Editing a nanobody against a Bacillales acyl dehydratase

The target is an acyl dehydratase from Bacillales, possibly one domain of it: MLDTSAIGTKTEWTTVEVEKGSIKAFADALGDDNPLYCDEEYAREKGYPSIVAPPTFPATFHLPKPGLDLELSRTLHGEQEFVYERPIVAGDILHCISELVDVYERDGKRKMTFYVLETRGEDSNGSLVYTGRTTIIYR

The starting nanobody, numbered sequentially rather than by an antibody scheme: EVQLVESGGGLVQAGGSLRLSCVASGITISDHILAWYRQPPGNERDWVATIIKQFTYYADSVKGRFTVSRDNAKNTLYLQMNSLEPEDTATYYCWDKNSEIWGQGTLVTVSS

Every structure and effect on binding described here comes from computation, not experiment.

The first variant combines I33L in the binder's CDR1 with I52G and F55Y in CDR2. The starting design, our baseline, has no reliable pose, so the old residues have no known partners. True or false: these edits make it a weaker predicted binder? True. The variant also lacks a dependable pose, so contacts cannot explain the drop.

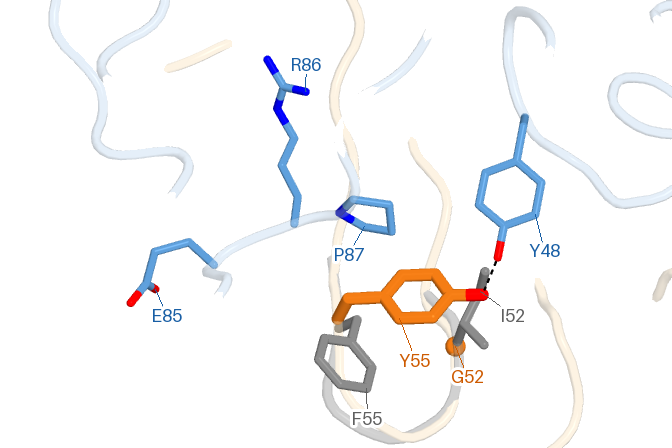
F55Y and I52G near target Y48, E85, R86 and P87, with the old binder overlaid on the new pose; old side chains are gray, new ones orange and target residues blue. These views use one predicted model apiece and draw its polar contacts as dashes; the description keeps to bonds found in a majority of the models.

Is predicted binding enhanced by F55P and Y57R, which replace two CDR2 aromatics whose contacts are still unknown? No, it is diminished. The pose remains uncertain. Proline restricts the backbone and arginine adds charge, but neither can be singled out.

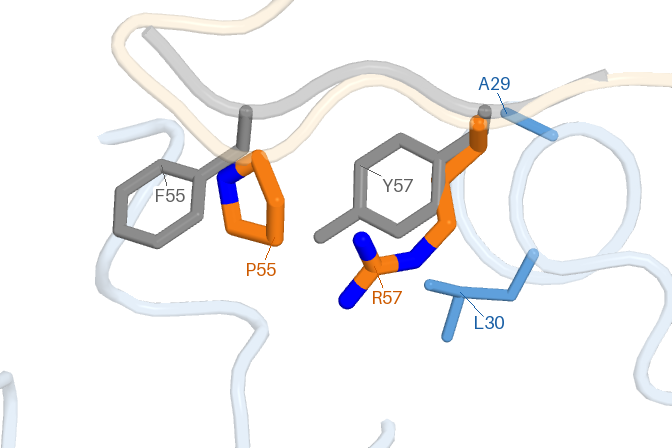
Y57R and F55P near target A29 and L30, with the old binder overlaid on the new pose.

K97Q changes a CDR3 lysine that likewise has no established partner. Should you prioritize it? Yes, predicted binding rises sharply, and this becomes the baseline. A credible pose emerges, with Q97 hydrogen bonding to the backbone of target K46. A neutral amide probably suits this spot because it can make that bond without bringing a positive charge close to the target's lysine.

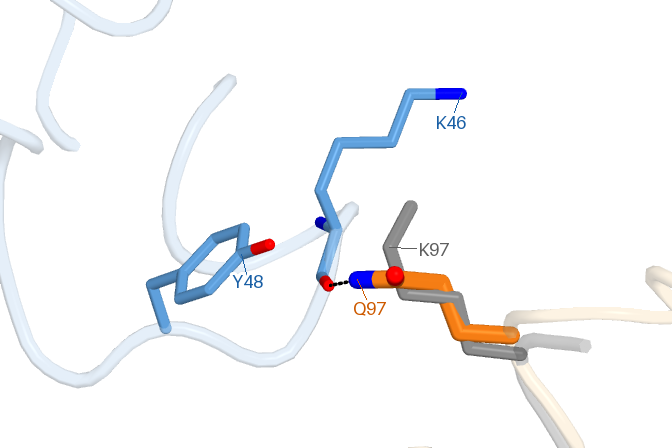
K97Q with target K46 and Y48.

Q97W puts tryptophan in place of the glutamine bonded to target K46. What does it do to the modelled strength of the complex? It weakens it greatly, and the pose becomes unreliable. The rigid indole may be too bulky to reproduce the amide's hydrogen bond.

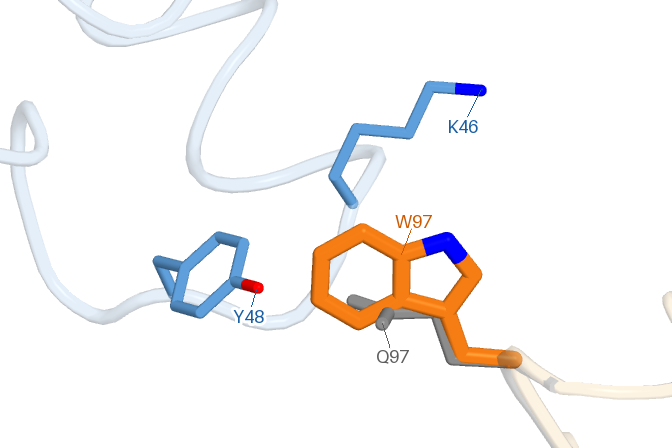
Q97W overlaid on the earlier pose, with target K46 and Y48.

The next variant pairs H32K in CDR1 with Y57W. Binder H32 has no consistent partner, while Y57 lies against target P49 and R86 and hydrogen bonds to the latter. Does predicted affinity improve? Yes, and both edits enter the baseline. K32 still makes no lasting contact. W57 gives up the hydrogen bond but spreads across target Y48, P49, R86 and V89. Elsewhere, binder E100 gains a salt bridge to target K46, and binder I52 loses touch with target Y48. The broader ring plausibly covers this patch better, though the edits are not tested separately.

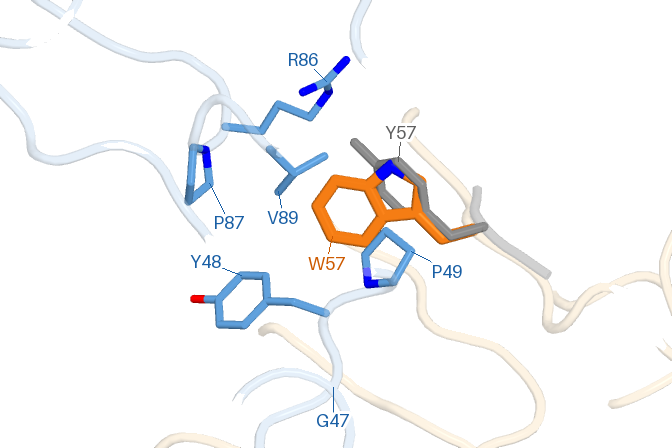
Y57W with target G47, Y48, P49, R86, P87 and V89.

Now take I52M, F55M and Q97Y together. In the baseline, I52 rests on target R86, F55 nestles against target E85, R86, S127 and V129, and Q97 hydrogen bonds to target Y48 as well as the K46 backbone. Do these edits weaken predicted binding? Yes, severely, leaving no trustworthy pose. Flexible methionines may fit less snugly than the residues they replace, and tyrosine may crowd position 97, but the causes cannot be separated.

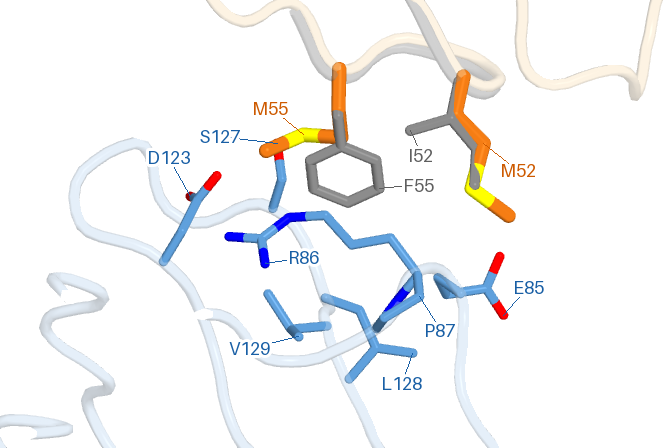
F55M and I52M overlaid on the earlier pose, with target E85, R86, P87, D123 and S127 to V129.

F55L replaces the ring beside target E85 and R86, while E100R replaces the CDR3 glutamate paired with target K46. True or false: this variant is a weaker predicted binder? True, and by a wide margin. Its placement is uncertain. Arginine would be expected to repel the lysine and leucine offers less surface than phenylalanine, so either could contribute.

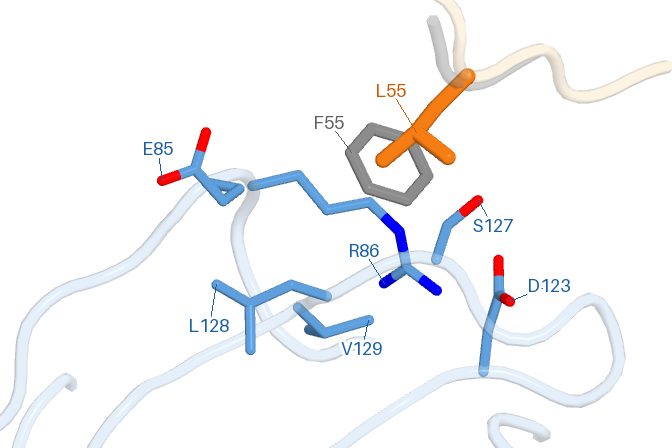
F55L overlaid on the earlier pose, with target E85, R86, D123 and S127 to V129.

W57Q exchanges the tryptophan covering target Y48, P49, R86 and V89 for glutamine. Is predicted binding enhanced? No, it is greatly diminished, and no firm pose remains. This single edit shows that position 57 matters. A small polar side chain probably cannot replace a broad ring lying over proline, valine and the flank of an arginine.

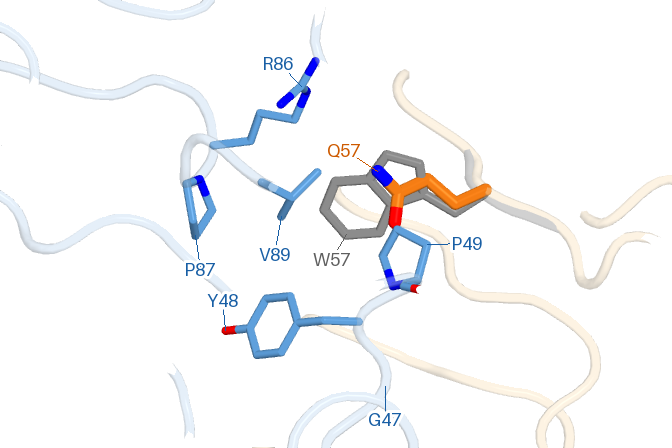
W57Q overlaid on the earlier pose, with target G47, Y48, P49, R86, P87 and V89.

I52L and F55Q alter two binder residues that both lean on target R86. Should you prioritize this pair? No, predicted binding falls steeply, and the model cannot place the binder reliably. Leucine moves the side chain's branch point and glutamine removes an aromatic face, either of which might loosen the fit.

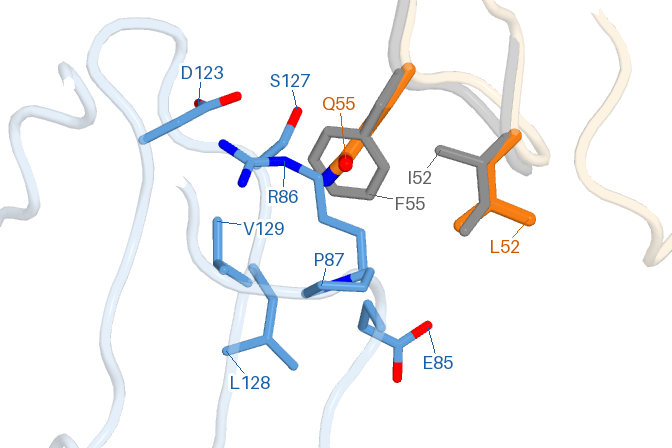
F55Q and I52L overlaid on the earlier pose, with target E85, R86, P87, D123 and S127 to V129.

I52V and F55I change the same neighbours of target R86 to smaller hydrophobic residues. What happens to the modelled strength of the complex? It drops greatly, with no dependable pose. Greasy character alone seems insufficient here, perhaps because the shorter side chains leave gaps.

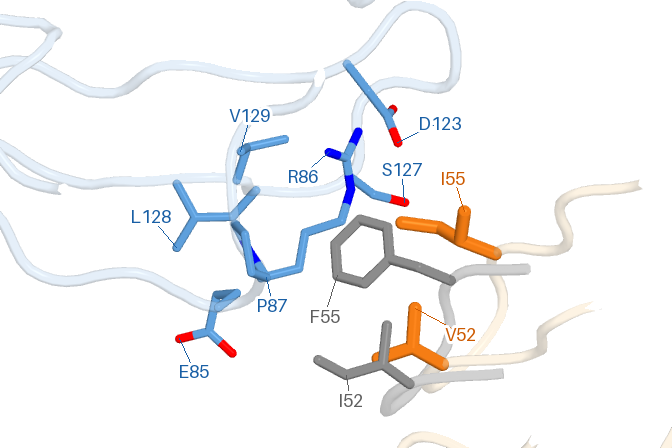
F55I and I52V with target E85, R86, P87, D123 and S127 to V129.

F55Y, on its own, adds a hydroxyl to the ring that contacts target E85, R86, S127 and V129. Does predicted affinity improve? No, it drops, although the pose survives. Y55 keeps E85, R86 and S127 and hydrogen bonds to the backbone of target L128, but loses V129. The new bond apparently does not repay the lost nonpolar contact or the cost of taking a hydroxyl out of water.

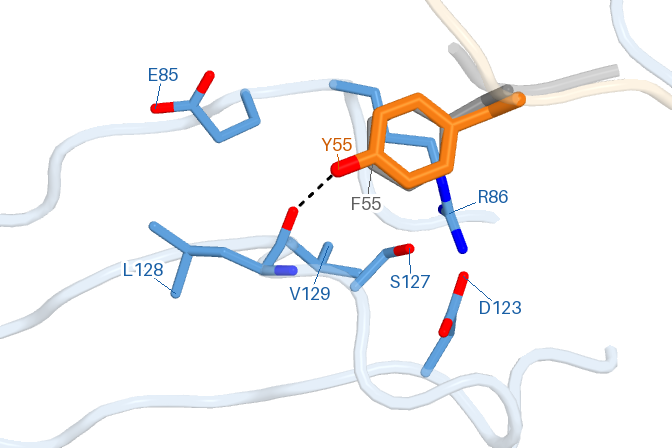
F55Y with target E85, R86, D123 and S127 to V129.

I52K places a lysine where isoleucine meets target R86, and W57I replaces the ring spanning target Y48, P49, R86 and V89. Does the pair weaken predicted binding? Yes, greatly, and the pose is no longer credible. Positive charge beside an arginine and reduced coverage at position 57 are both plausible causes.

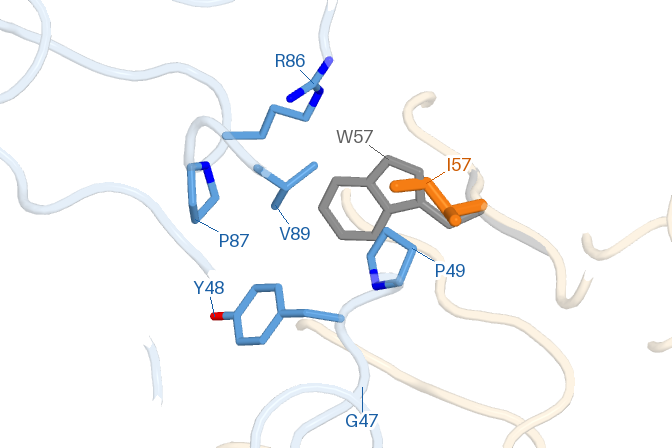
W57I overlaid on the earlier pose, with target G47, Y48, P49, R86, P87 and V89.

I52Q changes only the isoleucine resting on target R86. True or false: it makes a weaker predicted binder? True, much weaker. Q52 still touches R86, but binder F55 loses target V129. That modest change does not fully explain so large a drop. The branched, nonpolar isoleucine may help hold the neighbouring ring in position.

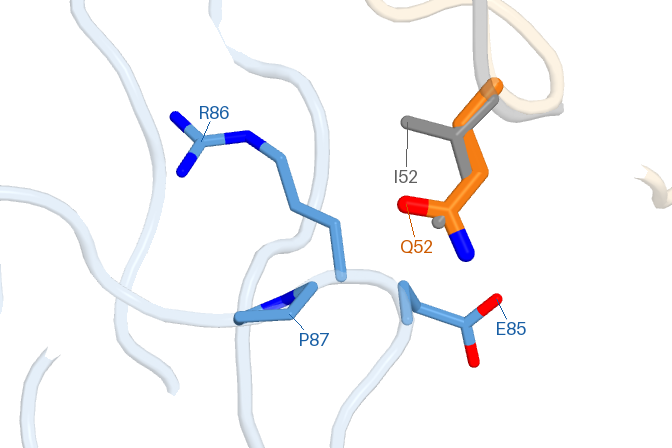
I52Q with target E85, R86 and P87.

The next variant combines F55Y, W57Y and Q97V, altering both rings around target R86 and the amide bonded to target K46 and Y48. Is predicted binding enhanced? No, it is greatly diminished, without a reliable pose. F55Y already costs something alone, tyrosine at 57 is smaller than tryptophan, and valine's side chain cannot hydrogen bond, so several losses may add up.

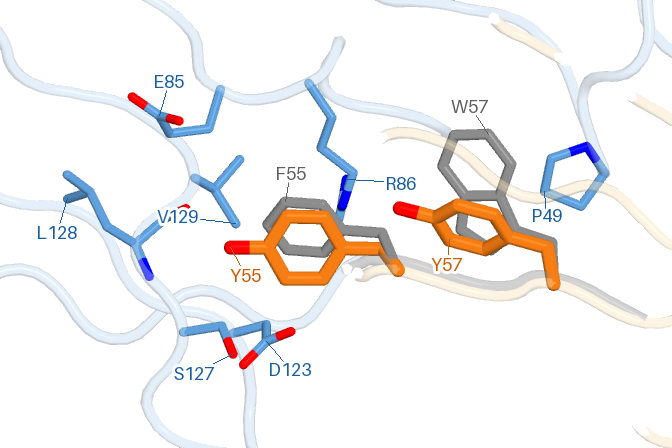
F55Y and W57Y overlaid on the earlier pose, with target P49, E85, R86, D123 and S127 to V129.

I52L and F55L put leucine at both of these positions against target R86. Should you prioritize them? No, predicted binding falls sharply, and the binder's placement is again doubtful. As with the other aliphatic pairs, the result suggests that shape matters here, without revealing which edit costs more.

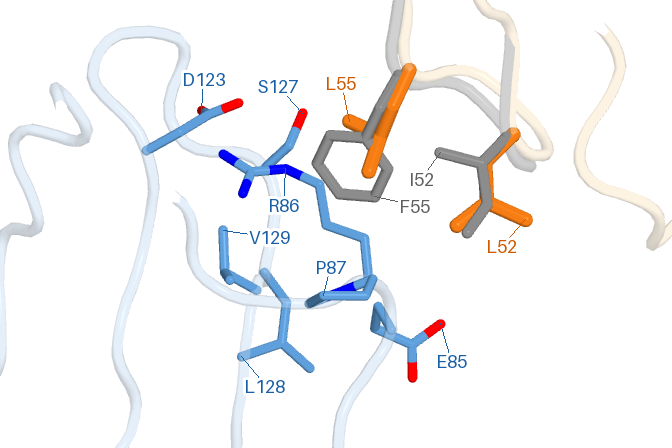
F55L and I52L overlaid on the earlier pose, with target E85, R86, P87, D123 and S127 to V129.

E100W replaces only the glutamate that forms a salt bridge with target K46. What does it do to the modelled strength of the complex? It weakens it greatly, and confidence in the pose is lost. Losing the charge pair is a likely reason, though the added bulk could also interfere.

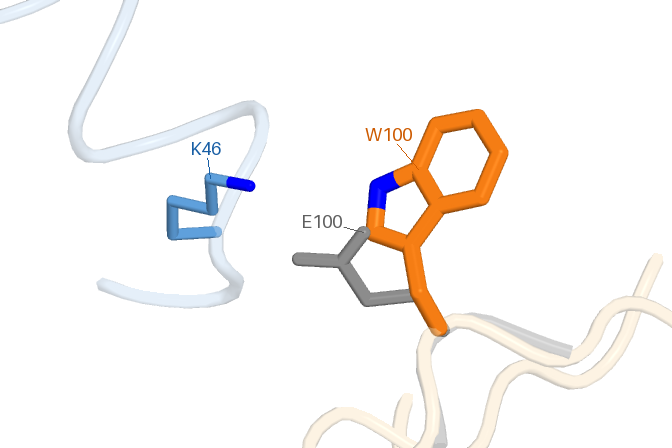
E100W overlaid on the earlier pose, with target K46.

Consider S30K and I33L in CDR1 with S99T in CDR3. Neither serine has a steady partner, and I33 only grazes target Y48. Does predicted affinity improve? Yes, and all three edits join the baseline. K30 and T99 make no persistent contact, while L33 now sits against Y48. Leucine's different branching may reach the ring better, but its contribution is not isolated. I33L also appeared in the first variant, with different companions and no reliable pose, so that loss says little about the edit itself.

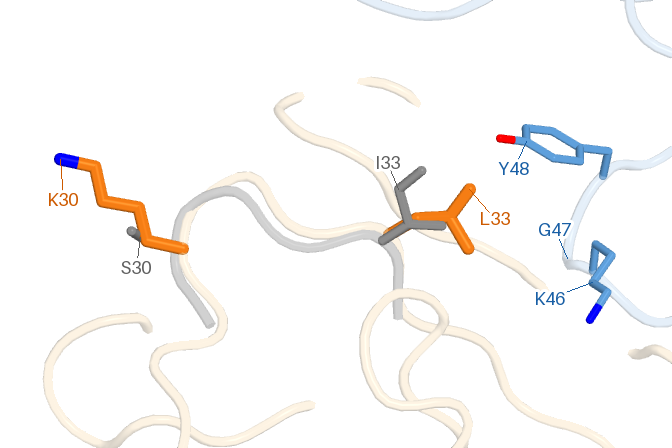
I33L and S30K with target K46, G47 and Y48.

The best design carries S30K, H32K, I33L, Y57W, K97Q and S99T. It has a confidently modelled interface and is predicted to bind far better than the start: EVQLVESGGGLVQAGGSLRLSCVASGITIKDKLLAWYRQPPGNERDWVATIIKQFTWYADSVKGRFTVSRDNAKNTLYLQMNSLEPEDTATYYCWDQNTEIWGQGTLVTVSS

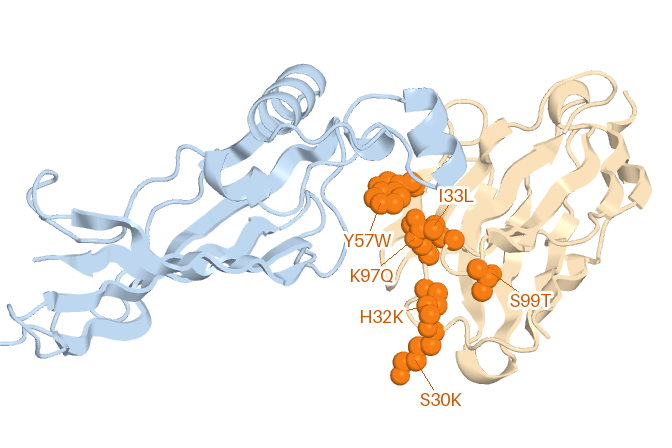
The final complex, with the target pale blue, the binder pale orange and side chains that differ from the start as orange spheres.

Around target K46 and Y48, the predictions favor a neutral amide at binder position 97 and a negative charge at 100, both supported by single edits. Leucine at 33 fits against target Y48, on less direct evidence. Around target R86, they favor branched, nonpolar isoleucine at 52, phenylalanine at 55 reaching target V129, and a broad tryptophan at 57 covering target Y48, P49 and V89.

Several unedited binder residues also support the modelled interface. Y37 hydrogen bonds to the backbone of target R44, E45 and G47, T50 bonds to the G47 backbone, and K53 forms a salt bridge with target E85. Binder W47 rests on target P49 and binder W95 on target K46. Binder E44 lies near the like-charged target E41, a possible liability that remains untested.

The predictions argue against lysine or bulky rings at 97, giving up the acid at 100, polar residues at 52, and shrinking the rings at 55 and 57. They favor preserving close nonpolar fit, even over an extra hydrogen bond at 55.